User: The target is a response regulator receiver domain protein from Bacteroides pyogenes.

Target sequence: MKKKILLIDDKPAIGKVVSVYLEDKYDLIYLENPLTAIEWLKQGNRPDLIILDLYMPHMPGKAFLKYLKESEPLASVPVVVLSSEEDATERIRLLEEGIADYILKPFDPLELKTRIKKVIE

Starting binder: NKKSKLEIIKELAKEFANEVLTGEDDEELERVLRALKKLQDSDDPKIRKLAKKVIKYFLKAIENPDDKEELLESFMEDFDDDFDEVEEEIQ

The two are predicted to dock like this:
Amino acid sequence: MKKKILLIDDKPAIGKVVSVYLEDKYDLIYLENPLTAIEWLKQGNRPDLIILDLYMPHMPGKAFLKYLKESEPLASVPVVVLSSEEDATERIRLLEEGIADYILKPFDPLELKTRIKKVIE
Amino acid sequence: NKKSKLEIIKELAKEFANEVLTGEDDEELERVLRALKKLQDSDDPKIRKLAKKVIKYFLKAIENPDDKEELLESFMEDFDDDFDEVEEEIQ
């Protein structure tokens, strides 16, 4: 069984890029709405890793991180953040709060795949 | 060979630019992405660098839709310079 990755990003083209590059190794679930992702998780679905965009409409990515940390079985799922925020203070803070990795946009999808492998395997 | 792969990357860059401007065809986008993914596995580091540049440009344009025409112009200038350098080294 391939390991399962949940990608949360409000731009479907990002979902397509990540899907194309990861499909040979991983099962990618792409959801563009973080509220839909919460419902998917509440149905008992459990990814092996979450890729999370911080800047989304309807719900900030930081609020989604808080939801994960407060939901006991989900708190152990590693989170890789994708963000266009270049400020090192924000990156350092999130890493100190326990995210597995922080990757700047625009990203190299092969580098993303390598970093995912280091976290999930 | 390397020269054939350069021509493929140049055509993919033009197809990417078209998809940035039109945003219309998921199947065409997927075809372009699969071709670029394969070229990022090239034995030649200059081919890998060019393929990477094309994909990173597309991702930048996705994140900056209001600037896409300016980004496209800047990309084509940078890409043509890199392409010309690699082409000259094929001797």

All structures and outcomes here are computed predictions, and none has been measured in an experiment.

The first variant makes E30→K and I62→P in the binder. E30 rests against target K16, and I62 against target K11, A13 and I14. Estimate whether this improves, impairs or maintains binding.

Expert: It likely impairs binding severely, so the starting design remains the template. K30 lies against target V20, while P62 has no lasting contact. Proline probably distorts helix 3, and lysine brings positive charge near target K16, but the two effects cannot be separated.

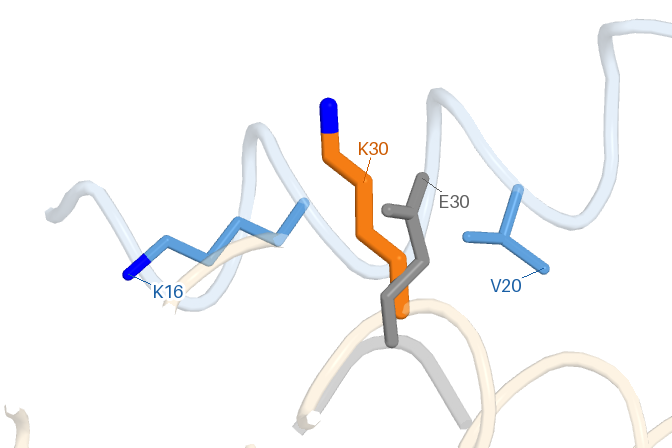
E30→K beside target K16 and V20, with the old side chain gray, the new one orange and target residues blue. Here and below, any dashes link polar atoms that lie close in one sampled model; the text goes by what most predictions agree on, which may be fewer bonds.

User: Binder L59, in helix 3, sits against target V17, F107 and P109. Verdict on L59→F?

Expert: Predicted to be detrimental, so leucine stays. F59 keeps those neighbors and also reaches target I14 and P106. The added contacts don't explain the loss, though a rigid ring may fit this hydrophobic patch less comfortably.

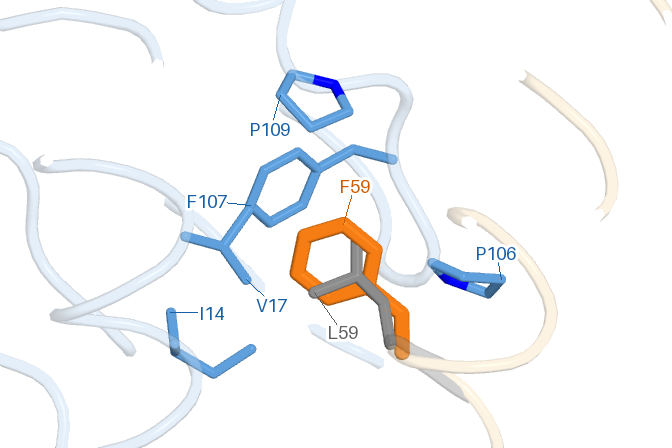
L59→F with target I14, V17, P106, F107 and P109.

User: Back to binder E30, in helix 2 against target K16. True or false: the E30→Y variant binds less tightly than the template.

Expert: False; predicted binding is roughly equal, and the template is unchanged. Y30 touches target K16 and V20, while binder D26 forms a salt bridge with K16. Position 30 apparently does not require an acid.

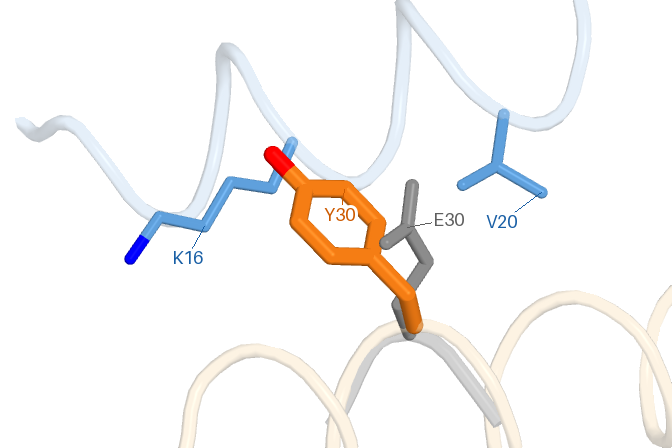
E30→Y with target K16 and V20.

User: Next come E19→L, R34→K, K37→F and I55→A. Binder E19 has no stable contact, R34 pairs with target E23, and I55 touches target P109. K37 lies against target V20 and Y21, hydrogen-bonds to the V20 backbone and pairs with D24. Does this variant bind more tightly?

Expert: No, far less tightly in the prediction, and it is dropped. L19 stays off the target and K34 retains E23. F37 touches target Y21 and L110 but gives up the hydrogen bond and salt bridge, while A55 loses P109 and only grazes Y21. The losses at 37 and 55 are plausible causes, though neither is isolated.

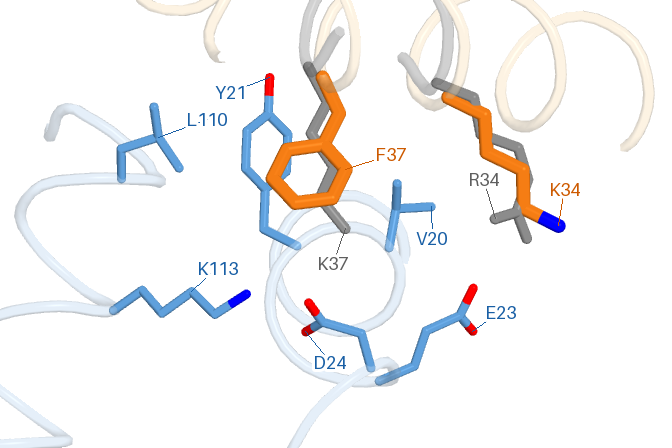
K37→F and R34→K with target V20, Y21, E23, D24, L110 and K113.

User: Binder E24 sits in a loop, with no lasting target contact. Does E24→L represent an improvement?

Expert: Yes, a predicted improvement, and this becomes the template. L24 makes no lasting contact either. Binder K37 gains a hydrogen bond to the target Y21 backbone, while binder F58 loses target A13. The contacts offer no clear explanation, so the effect may be indirect.

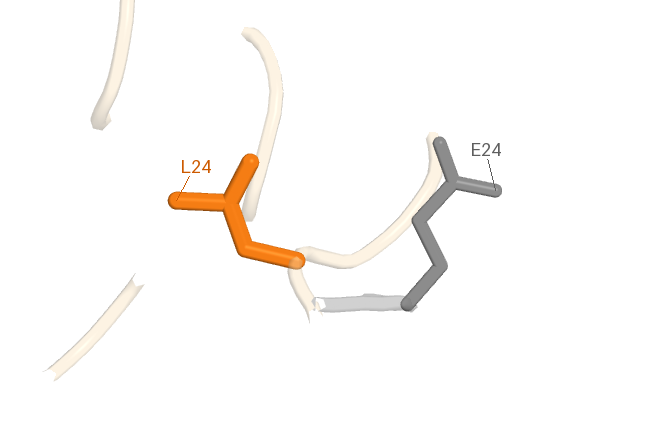
E24→L, with no target residue near enough to draw.

User: Now L33→K, K37→R, Q40→Y and E63→L. Binder L33 covers target K16, V17 and V20, and K37 bonds to V20, Y21 and D24. Q40 hydrogen-bonds to target Y21 and D108, and E63 pairs with target K11 and K105. What is your estimate for binding?

Expert: It is likely much weaker, so the template stands. No reliable bound arrangement emerges, leaving the new contacts unknown. Putting a charge against the valines while disturbing several polar links could explain it.

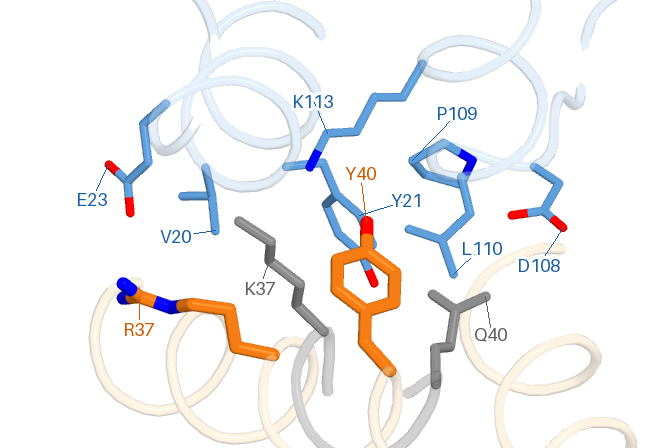
K37→R and Q40→Y, overlaid on the earlier design's pose, with target V20, Y21, E23, D108, P109, L110 and K113.

User: Binder E63 pairs with those target lysines but also sits near the like-charged target D9. Verdict on E63→Y alone?

Expert: Predicted to be neutral, so glutamate stays. Y63 hydrogen-bonds to target D9 and lies against K11, I14, K105 and F107. New packing and relief from repulsion may offset the lost salt bridges.

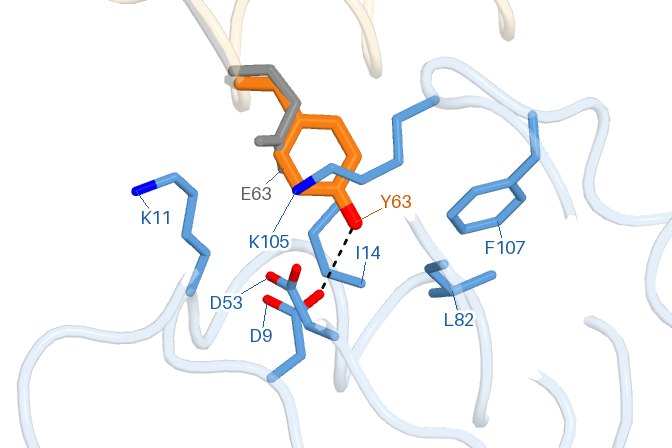
E63→Y with target D9, K11, I14, D53, L82, K105 and F107.

User: Binder R34 forms a salt bridge with target E23. True or false: R34→D binds less tightly than the template.

Expert: True, it is predicted to bind less tightly and is discarded. D34 places a negative charge near E23, probably turning attraction into repulsion.

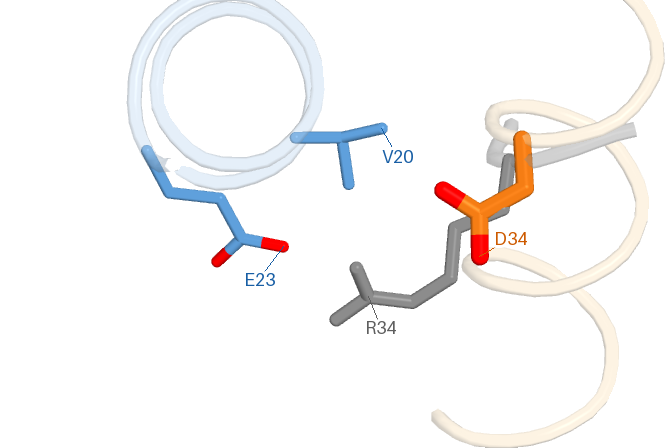
R34→D with target V20 and E23.

User: Consider L33→F, L36→D, K37→D and L59→Y. Binder L33 and L59 both touch target V17, L36 brushes target Y21, and K37 pairs with target D24. Is binding tighter?

Expert: No, it is expected to be far weaker, and the template holds. The complex cannot be modelled with confidence. Larger rings may crowd V17, and D37 could repel D24, but no single change can be blamed.

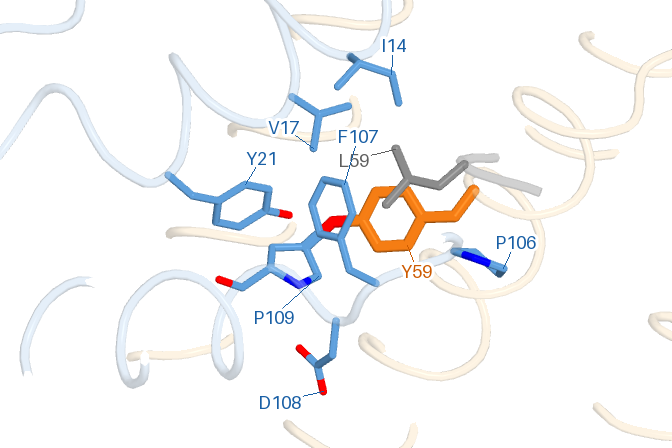
L59→Y with target I14, V17, Y21, P106, F107, D108 and P109.

User: Binder K56 rests on target P106 and F107, while F79, in helix 4, has no stable target contact. Is K56→I with F79→L an improvement?

Expert: Yes, a computed improvement, and both enter the template. I56 keeps P106 and F107 and adds target D108, while L79 stays off the interface. Isoleucine may suit the proline and phenylalanine rings better than a charged side chain does, although L79 could contribute through the binder's fold.

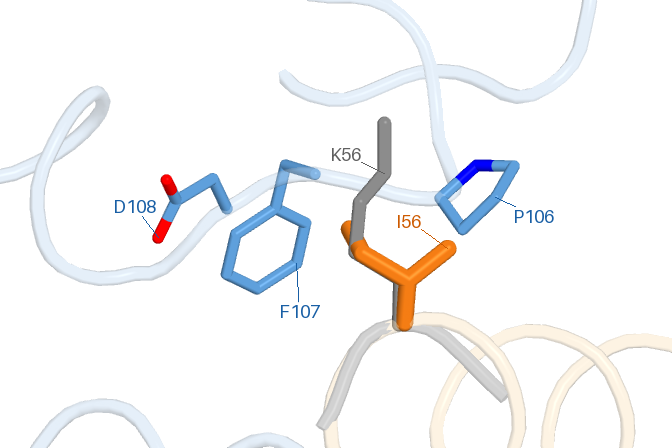
K56→I with target P106, F107 and D108.

User: Binder L59 still touches target V17, F107 and P109. Estimate the effect of L59→M on binding.

Expert: It likely maintains binding, and leucine is retained. M59 trades V17 for target I14 and keeps the others. A flexible hydrophobic chain seems to fit where phenylalanine's ring fares worse.

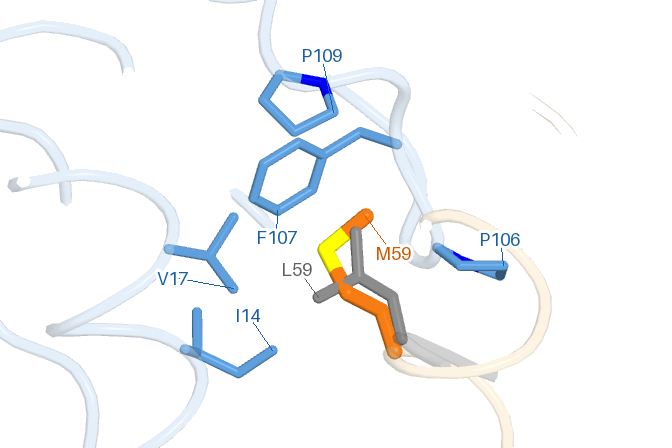
L59→M with target I14, V17, P106, F107 and P109.

User: Verdict on R34→K alone, at the binder's salt bridge to target E23?

Expert: Neutral in the prediction, so arginine stays. K34 preserves the bridge, although binder E30 shifts from target K16 toward E23. Given the aspartate result, positive charge appears to matter more than which residue supplies it.

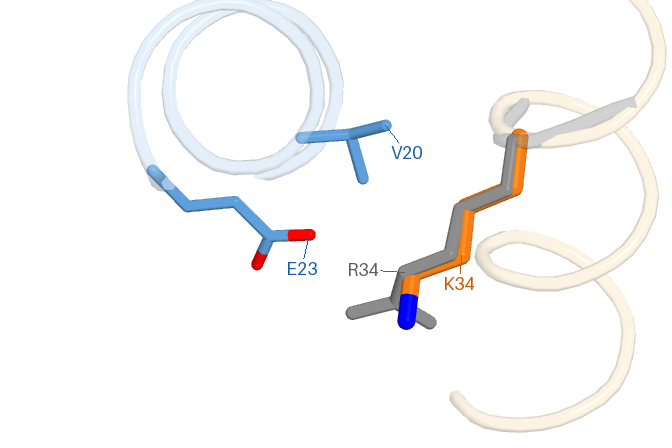
R34→K with target V20 and E23.

User: Take E30→D, L33→K, R34→M and L36→I. Binder E30 now pairs with target K16, L33 covers target K16, V17 and V20, R34 pairs with target E23, and L36 grazes target Y21. True or false: this variant binds less tightly.

Expert: True, far less tightly by prediction, and it is set aside. There is no dependable model of the complex. K33 would bring a charge to the valines near K16, and M34 cannot form a salt bridge, so either or both may be responsible.

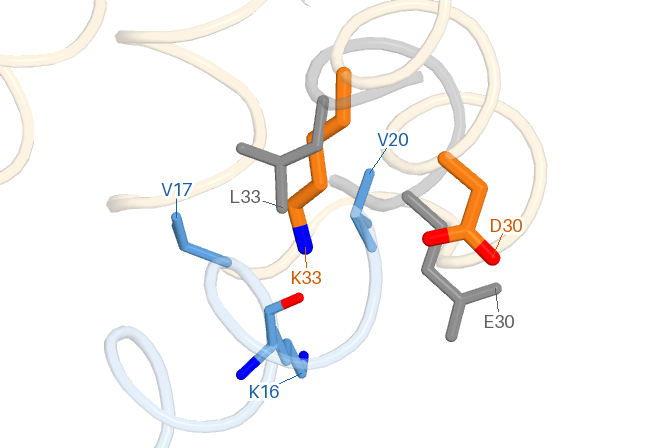
L33→K and E30→D with target K16, V17 and V20.

User: Now I8→E, L36→I, K60→I and I62→V. Binder I8 is off the interface, L36 skims target Y21, K60 touches target P106, and I62 meets target K11, A13 and I14. Does this bind more tightly than the template?

Expert: Yes, it is predicted to bind more tightly, and all four changes carry forward. Each position keeps the same partners, with E8 still making no stable contact, so the contacts don't explain the gain. Isoleucine may suit P106 better than lysine does, but the credit belongs to the group.

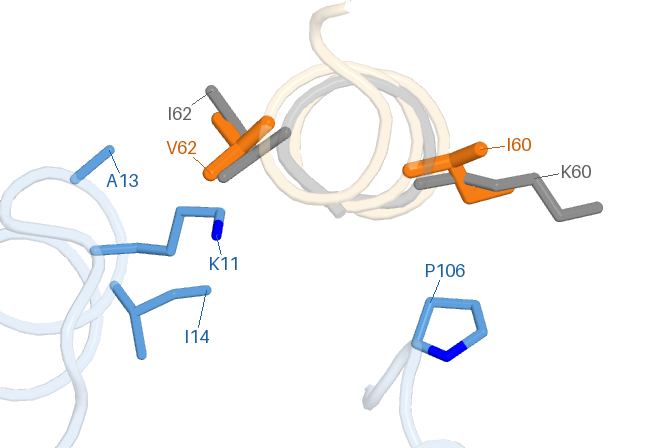
I62→V and K60→I with target K11, A13, I14 and P106.

User: Next are R34→K, I36→L, K37→E and Y57→F. Binder R34 pairs with target E23, I36 brushes target Y21, and Y57 has no lasting contact. K37 bonds to the target's V20 and Y21 backbone and pairs with D24. Is this an improvement?

Expert: No, a predicted regression, so the template is kept. K34, L36 and F57 behave much like their predecessors. E37 still touches Y21 but loses the hydrogen bonds and salt bridge. That makes it the leading suspect, especially as R34→K alone is neutral.

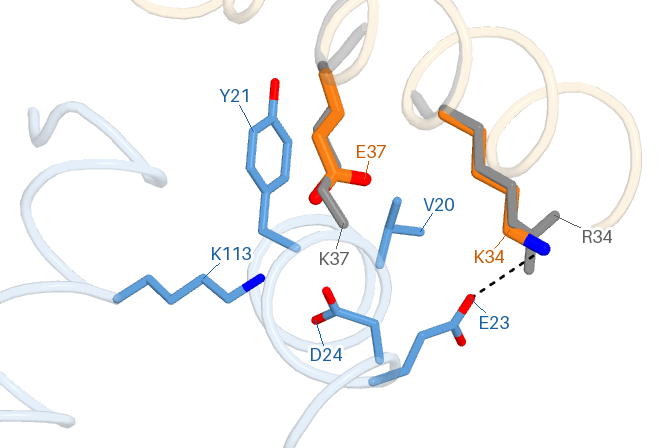
K37→E and R34→K with target V20, Y21, E23, D24 and K113.

User: Binder I60 lies against target P106. Estimate whether I60→F improves, impairs or maintains binding.

Expert: It likely maintains binding, and isoleucine stays. F60 also touches only P106, so the larger ring seems to be tolerated without adding much.

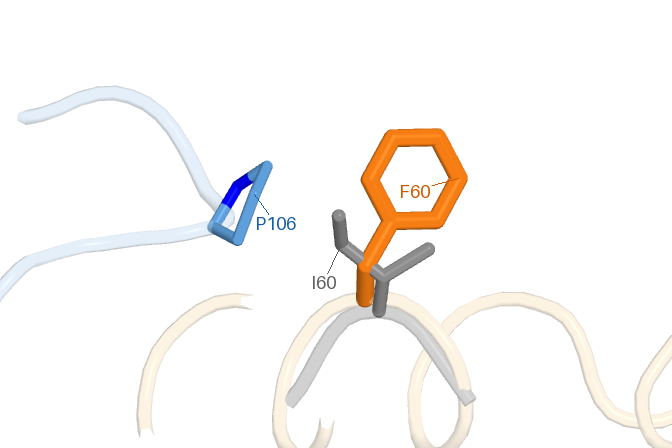
I60→F with target P106.

User: Which design is best overall?

Expert: The one carrying I8→E, E24→L, L36→I, K56→I, K60→I, I62→V and F79→L, which is predicted to bind far better than the start.

Final binder: NKKSKLEEIKELAKEFANEVLTGLDDEELERVLRAIKKLQDSDDPKIRKLAKKVIIYFLIAVENPDDKEELLESFMEDLDDDFDEVEEEIQ

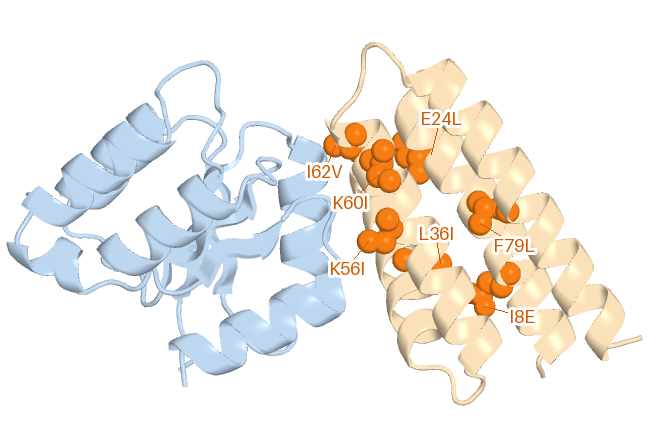
The whole final complex, with the target pale blue, the binder pale orange and side chains that differ from the start as orange spheres.

User: What does this target want from a binder?

Expert: The predictions favor a hydrophobic center built from binder helices 2 and 3. L33 covers target V17 and V20, while L59 meets V17, F107 and P109, where methionine also serves. I55, I56 and I60 line the target stretch from P106 to P109, and V62 sits against A13 and I14. The support for I56, I60 and V62 comes only from combined changes.

Around that center, they favor complementary polar groups: arginine or lysine at binder 34 for target E23, and lysine at 37 for target D24 and the nearby backbone. Binder Q40 hydrogen-bonds to target Y21 and D108, and D26 and E30 pair with target K16. Binder positions 30 and 63 accept glutamate or tyrosine, and leucine is favored at 24 despite lying off the interface.

The predictions argue against aspartate at binder 34 and phenylalanine at 59. Less certainly, because these appear only in combinations, they discourage lysine at 33, replacing K37, shrinking I55 and putting proline in helix 3.